The starting design was an antibody Fv directed at a DUF2442 domain-containing protein from Bacillota, whose sequence here may cover just one domain.

Target sequence: MQDYFPVVVQVIPLDNYHVQVFFDNGKIVEYDASSLLQGEVFKPLQDIQVFKDTCTVLNDTLAWDISGDRSLSECIDLDPFMLYELESINHLIA

Starting design: VH: QITLKESGPTLVKPTQTLTLTCTFSGFSLERQGTLVSWIRQPPGKALEWLALIWWNDDNKNNPSLKSRLTVTKDTSKNQVVLTMTNMDPVDTATYYCARGHTLSALKYWGQGTLVTVSS VL: DIQMTQSPSSLSTSVGDRVTITCRASQGVGAFLAWYQQKPGKAPKLLIYEASKLRSGVASRFSGSGSGTDFTFTISSLQPEDVATYFCQQYFDYPLTFGQGTKLEIK

This is the structural model for those sequences.
Amino acid sequence: MQDYFPVVVQVIPLDNYHVQVFFDNGKIVEYDASSLLQGEVFKPLQDIQVFKDTCTVLNDTLAWDISGDRSLSECIDLDPFMLYELESINHLIA
Amino acid sequence: QITLKESGPTLVKPTQTLTLTCTFSGFSLERQGTLVSWIRQPPGKALEWLALIWWNDDNKNNPSLKSRLTVTKDTSKNQVVLTMTNMDPVDTATYYCARGHTLSALKYWGQGTLVTVSS
Amino acid sequence: DIQMTQSPSSLSTSVGDRVTITCRASQGVGAFLAWYQQKPGKAPKLLIYEASKLRSGVASRFSGSGSGTDFTFTISSLQPEDVATYFCQQYFDYPLTFGQGTKLEIK
């Protein structure tokens, strides 16, 4: 049983509230975060500078380190399984 | 691949306590943000979310049932346990466990187990 | 608690027809809304998440739209295998709540 557990190794936030997400197996996806910014916990990210500056990898996934202390329990992070199922954009980058 | 399976009694008498176990594979409940939810569905009726437990043992219960529900986990056995006290015939339903994540839809569900409450 | 109200509660139409199901939340839920398909004796299957995002492997005839309180689920051309009950579900706030369901049948 060789189940791949998605691990994010790099994220690149873009000016349109999208994030390019790089998995450790080489898959690359683009996640549209703009629809999530209406949630109360995501409100600080409506400022594009905050969105880009706090975007990072924590817990092996796409996260935003709002507190600035890289707390694994207090960051905003997304389910890597849902991210991994997005359509690959590898053909557009390589 | 992620799988979940509910197990426990299929018949319970009124006032008894129901204990259901969710056994899963393909993920670990030790990873940040990961949760297991319990959901039930009475025959022919709407789904009702019951409770969840996160990787860090934090949990939430549906307030309409709050004093009746307890959720615990044993991550070494890949199990989550739901306990529901004072069962009543209105609690007859199919009970599901599902794997989720903070602020995420429920993609992975068990097959469900029907629990009938009658004297 | 956020109440989810679906319309219609049942629908009977023909293969090839466009199907529209609506879901209204009693409070704004942003885009934190999912649509599930459930066939008899089976667990719900996630089709749409974040209001409009199609789950990988789900047919492109399924779509979702809306934000806030008013949401729409559409099947562009009904197929025989789409006979099921469809549920919306908000995951903006606890308790998580589901719509009462829409039973879809073919004439």

Binder residues carry H: for the heavy chain or L: for the light chain, and residues without a prefix belong to the target. Numbering is sequential along each chain. All structures and outcomes here were computational predictions, and none was measured in a lab.

In the starting model, CDR-H3 lay across the target's Asp77 to Glu85 stretch. H:His101 rested against Asp77, Leu78 and Asp79, H:Arg99 and H:Lys107 formed salt bridges with Asp79 and Glu85 respectively, and H:Leu103 reached over to Phe42. In CDR-H1, H:Arg31 met Phe5 and H:Gln32 met Asn59. The light chain covered the neighbouring surface, with L:Glu50 at Tyr31 and Ser35, L:Phe32 against Leu36 and Phe42, and L:Tyr49 against Met82. Each variant made a single replacement in the running best and was compared with it.

## Variant 1: H:His101Lys

The CDR-H3 replacement H:His101Lys was predicted to be severely damaging and was dropped. Histidine had lain along Asp77, Leu78 and Asp79, whereas the lysine variant could not be placed reliably on the target. A positive charge might look attractive beside aspartates, but a flexible lysine probably could not reproduce the fit of a compact, flat ring.

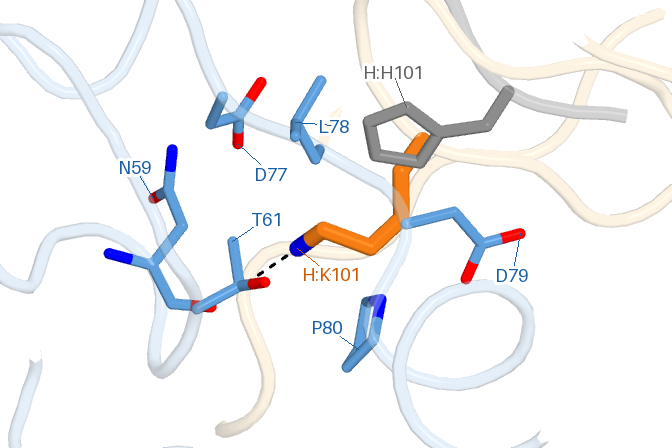
H:His101Lys is shown near Asp77, Leu78 and Asp79, with the old side chain in gray, the new one in orange and target residues in blue. Each close-up shows one of several predicted models, with close polar atoms joined by dashes; the text goes by what most predictions agree on, which may be fewer bonds.

## Variant 2: L:Glu50Asp

With L:Glu50Asp in CDR-L2, the modelled interaction got much weaker, so glutamate stayed. It had hydrogen-bonded to Tyr31 and Ser35 while leaning against Tyr31 and Leu36. The variant gave no trustworthy binding geometry to inspect. Aspartate keeps the charge but is one methylene shorter, which suggests that reach mattered here.

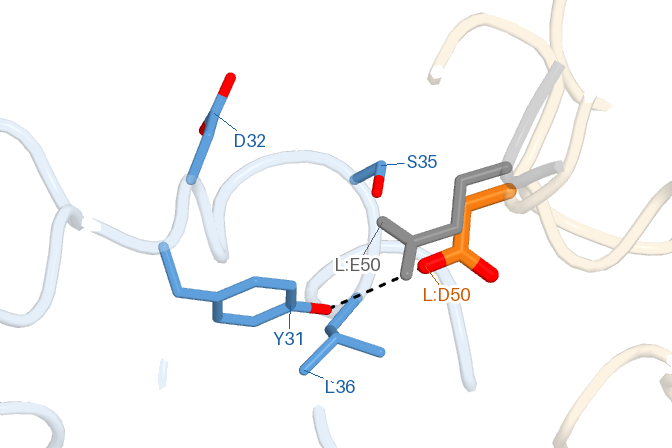
L:Glu50Asp is shown with target residues Tyr31, Asp32, Ser35 and Leu36.

## Variant 3: H:Gln32His

H:Gln32His, in CDR-H1, was predicted to boost binding and became the running best. Glutamine had simply rested against Asn59. Histidine kept that contact and added hydrogen bonds to Asp77 and the backbone of Leu72. Its ring holds polar nitrogens in a fixed arrangement, which plausibly helped it link a target loop to the nearby strand.

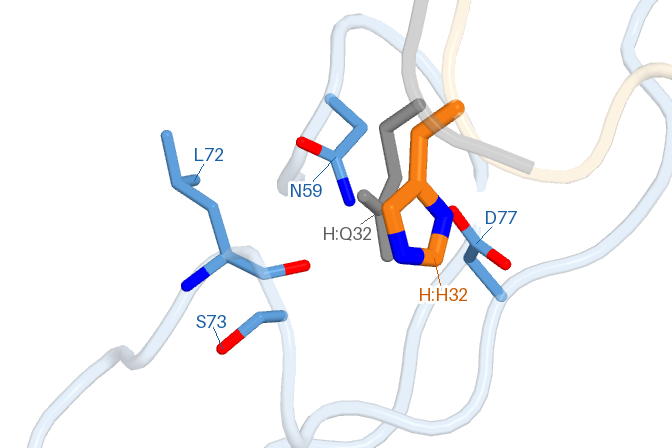
H:Gln32His is shown among target residues Asn59, Leu72, Ser73 and Asp77.

## Variant 4: L:Ser56Asn

The predicted effect of L:Ser56Asn in CDR-L2 was neutral, and serine was retained. In the running best, serine hydrogen-bonded to the backbone of Glu85, and asparagine did the same. Either small polar residue appeared adequate for that job. A hydrogen bond from L:Ser67 to Gln38 disappeared elsewhere, without an evident cost.

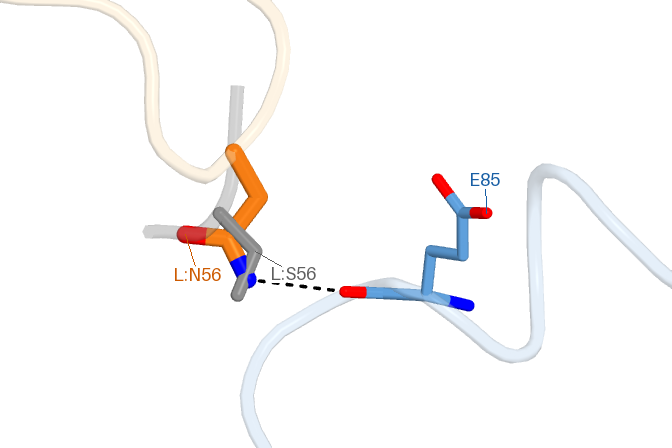
L:Ser56Asn is shown beside the target's Glu85.

## Variant 5: L:Tyr49Ile

The framework replacement L:Tyr49Ile was predicted to be tolerated, but brought no advantage and was not carried forward. Both side chains sat against Met82, suggesting that this contact needed nonpolar surface more than an aromatic ring. Elsewhere, L:Arg55 gained a hydrogen bond to the Met82 backbone, while L:Ser67 lost its bond to Gln38.

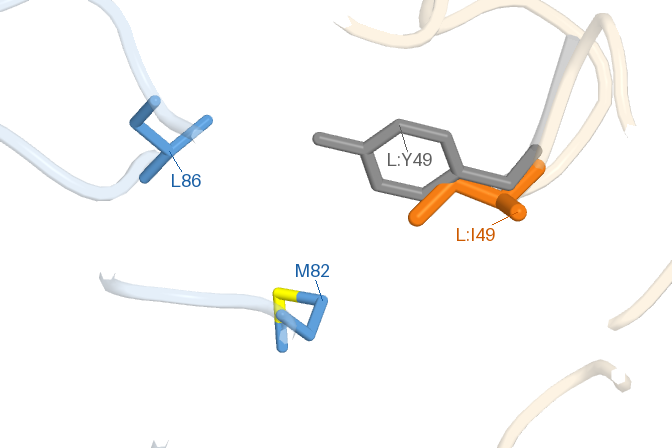
L:Tyr49Ile is shown with target residues Met82 and Leu86.

## Variant 6: H:Lys107Arg

H:Lys107Arg in CDR-H3 was superior by the score and joined H:His32 in the running best. Lysine and arginine both lay against Met82 and formed a salt bridge with Glu85, and the variant lost a hydrogen bond between the L:Ala31 backbone and Gln38. The contacts therefore did not explain the gain. Arginine's broad guanidinium group may have paired better with the carboxylate, but that is conjecture.

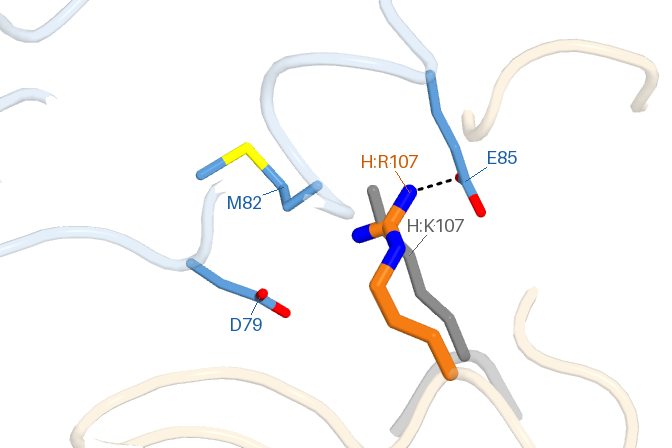
H:Lys107Arg is shown near target residues Asp79, Met82 and Glu85.

## Variant 7: L:Gly30Leu

In CDR-L1, L:Gly30Leu was predicted to diminish binding sharply and was discarded. Glycine had only grazed Gln38, and leucine made similarly marginal contact with Gln38, Gly39 and Glu40. Meanwhile, L:Ala31 lost its contact with Ser35, and L:Phe32 came away from Phe42. The added bulk, or the loss of glycine's backbone freedom, probably disturbed how the loop sat.

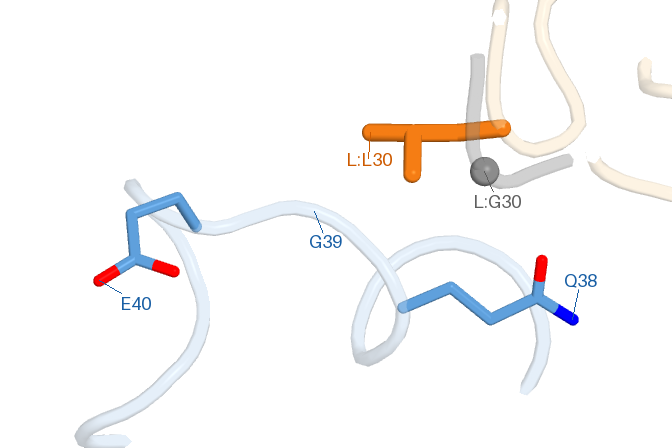
L:Gly30Leu is shown alongside target residues Gln38, Gly39 and Glu40.

## Variant 8: H:His32Tyr

H:His32Tyr in CDR-H1 had a negative predicted effect, so histidine remained. In the running best, it hydrogen-bonded to Asn59, Asp77 and the Leu72 backbone. Tyrosine lay against Asn59 and Leu72 and bonded to the backbones of Leu72 and Ser73, but gave up the bonds to Asn59 and Asp77. Glutamine had also lacked the Asp77 bond, making it a plausible part of histidine's advantage over both.

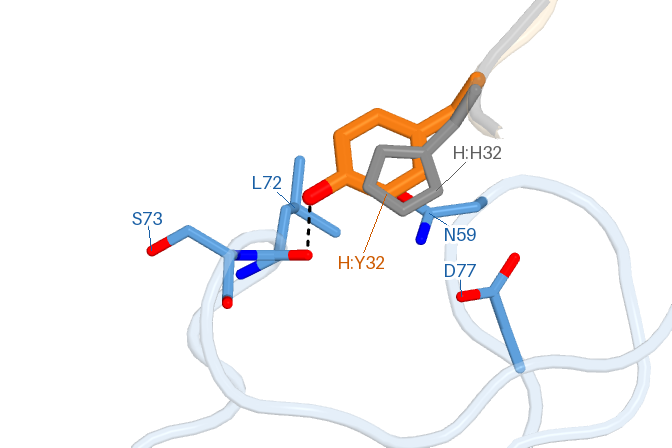
H:His32Tyr is shown with target residues Asn59, Leu72, Ser73 and Asp77.

## Variant 9: L:Arg55Leu

The CDR-L2 variant L:Arg55Leu was inferior by the score and was set aside. Arginine formed a salt bridge with Glu85 in the running best, while leucine merely brushed Met82 and Glu85. Losing the charge pair was the likely cost, and the return of the hydrogen bond from the L:Ala31 backbone to Gln38 did not make up for it.

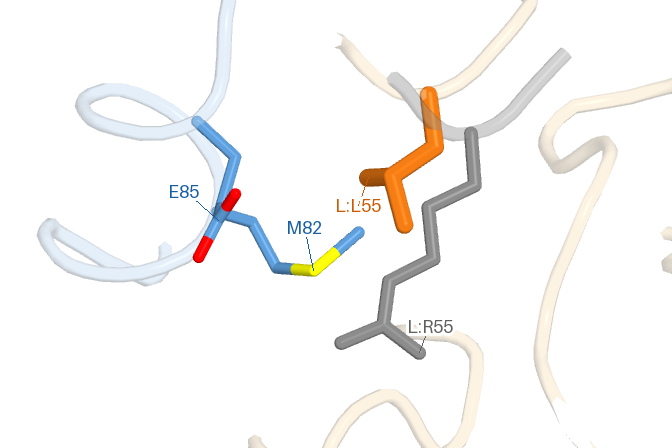
L:Arg55Leu is shown next to target residues Met82 and Glu85.

## Variant 10: H:Arg99Ile

H:Arg99Ile, at the base of CDR-H3, made the modelled interaction far weaker and was not kept. Arginine had paired with Asp79 and lain against Phe81, apparently using both its charge and its length. The shorter, uncharged isoleucine made no consistent contact with the target. New contacts of H:Ser28 with Phe5 and of L:Ser56 with Glu85 did not compensate.

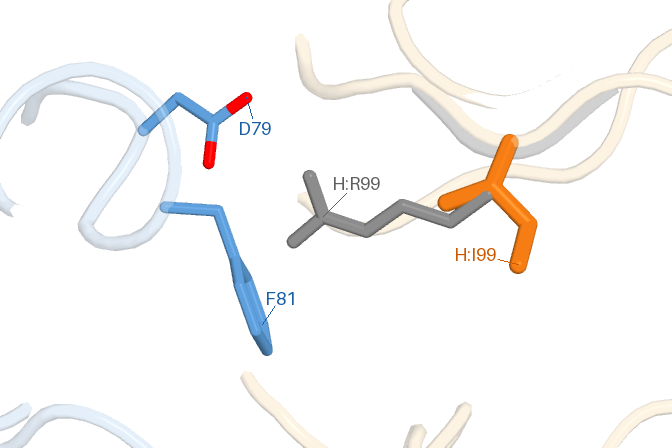
H:Arg99Ile is shown with target residues Asp79 and Phe81.

## Variant 11: H:Leu103Tyr

H:Leu103Tyr in CDR-H3 was predicted to be advantageous and entered the running best alongside H:His32 and H:Arg107. Leucine had contacted Phe42, and tyrosine extended that contact to Val41 and Ile76. These residues form a hydrophobic patch where a helix meets a strand, and the larger aromatic side chain probably covered it more fully.

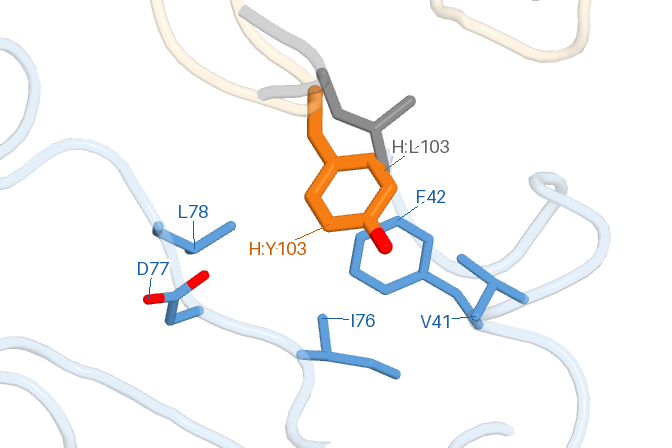
H:Leu103Tyr is shown among target residues Val41, Phe42, Ile76, Asp77 and Leu78.

## Variant 12: H:Arg99Leu

For H:Arg99Leu in CDR-H3, the predicted effect was strongly negative, and arginine stayed. Like isoleucine, leucine gave up Asp79 and Phe81 and found no lasting partner. H:Arg31 also lost its contact with Pro80 and its hydrogen bonds to the Pro6 and Asp60 backbones, meeting Phe5 instead, while L:Ser56 came against Glu85. The similar outcomes of these differently branched residues pointed to missing charge and reach as the common problem.

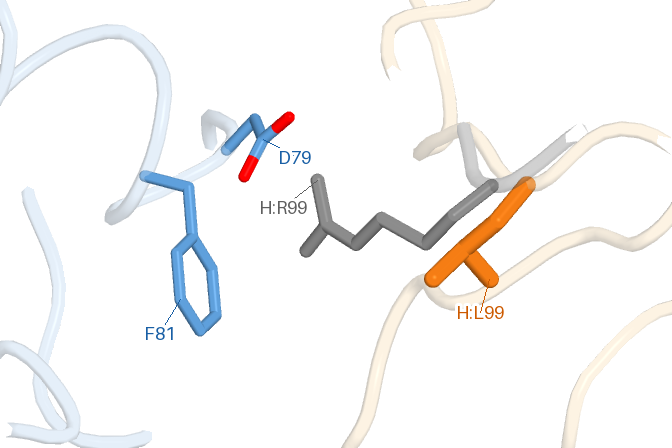
H:Arg99Leu is shown beside target residues Asp79 and Phe81.

## Variant 13: H:Tyr103Trp

H:Tyr103Trp in CDR-H3 left the modelled interaction about as strong as before, so tyrosine was retained. Tryptophan still covered Val41 and Phe42 but no longer engaged Ile76. That contact thus seemed dispensable with this larger ring. Aromatic coverage of Val41 and Phe42 was the likelier reason for the advantage over leucine.

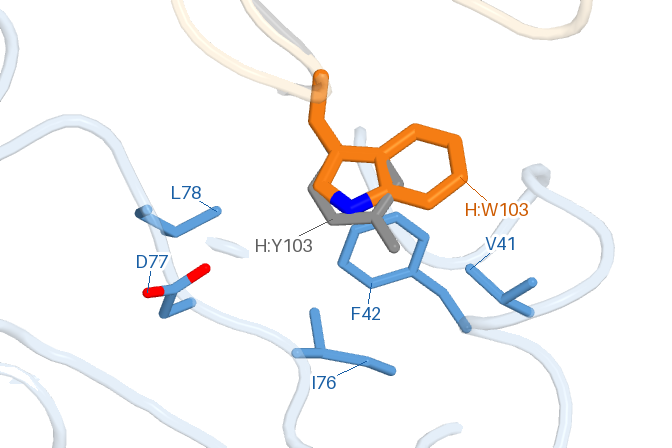
H:Tyr103Trp is shown with target residues Val41, Phe42 and Ile76.

## Variant 14: H:Ser104Arg

The CDR-H3 replacement H:Ser104Arg was predicted to be highly damaging and was rejected. Serine had made only glancing contact with Asp79, and with arginine the complex had no dependable predicted arrangement. Despite the nearby negative charge, there may have been too little room for so long a side chain. A residue with little target contact is not necessarily free to grow.

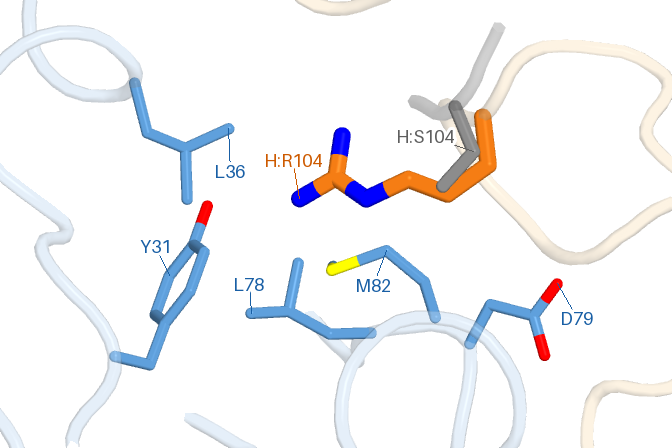
H:Ser104Arg is shown amid target residues Tyr31, Leu36, Leu78, Asp79 and Met82.

## Variant 15: H:His101Val

H:His101Val in CDR-H3 was far inferior by the score, and histidine was kept. Valine still met Asp79 but lost Asp77 and Leu78. Elsewhere, H:Arg31 lost its hydrogen bond to the Pro6 backbone, H:Tyr103 left Ile76 and L:Ala31 left Ser35, although L:Ser56 gained contact with Glu85. Together with the lysine result, this suggested that histidine's shape and polarity helped seat the wider interface.

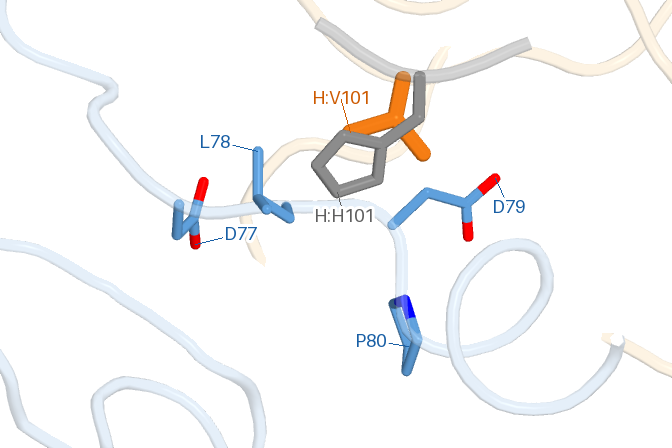
H:His101Val is shown along target residues Asp77, Leu78, Asp79 and Pro80.

## The resulting design

The best design overall combined H:Gln32His, H:Lys107Arg and H:Leu103Tyr with an unchanged light chain. It was far superior to the start by the score, and its interface was predicted with confidence.

Final sequence: VH: QITLKESGPTLVKPTQTLTLTCTFSGFSLERHGTLVSWIRQPPGKALEWLALIWWNDDNKNNPSLKSRLTVTKDTSKNQVVLTMTNMDPVDTATYYCARGHTYSALRYWGQGTLVTVSS VL: DIQMTQSPSSLSTSVGDRVTITCRASQGVGAFLAWYQQKPGKAPKLLIYEASKLRSGVASRFSGSGSGTDFTFTISSLQPEDVATYFCQQYFDYPLTFGQGTKLEIK

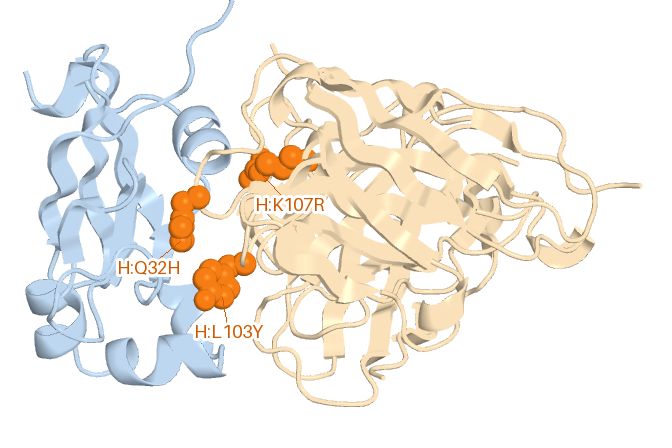
The whole final complex is shown with the target in pale blue, the binder in pale orange and the side chains that differ from the start as orange spheres.

Against this target, the predictions favored long, positively charged side chains at specific acidic sites: H:Arg99 at Asp79, and H:Arg107 and L:Arg55 at Glu85. They preferred histidine both at H:101, along Asp77 to Asp79, and at H:32, within hydrogen-bonding range of Asn59, Leu72 and Asp77. The Val41 and Phe42 patch suited a large aromatic residue at H:103, either tyrosine or tryptophan, while Tyr31 and Ser35 suited the full length of L:Glu50. Positions L:49 and L:56 accepted the hydrophobic and polar alternatives tried there, respectively.

The predictions argued against aliphatic residues at H:99 and L:55, a shorter acid at L:50, tyrosine in place of H:His32, and bulky replacements for L:Gly30 or H:Ser104. Neither valine nor lysine could stand in for H:His101. Even on this acidic surface, positive charge appeared to be favored only where the side chain also fitted.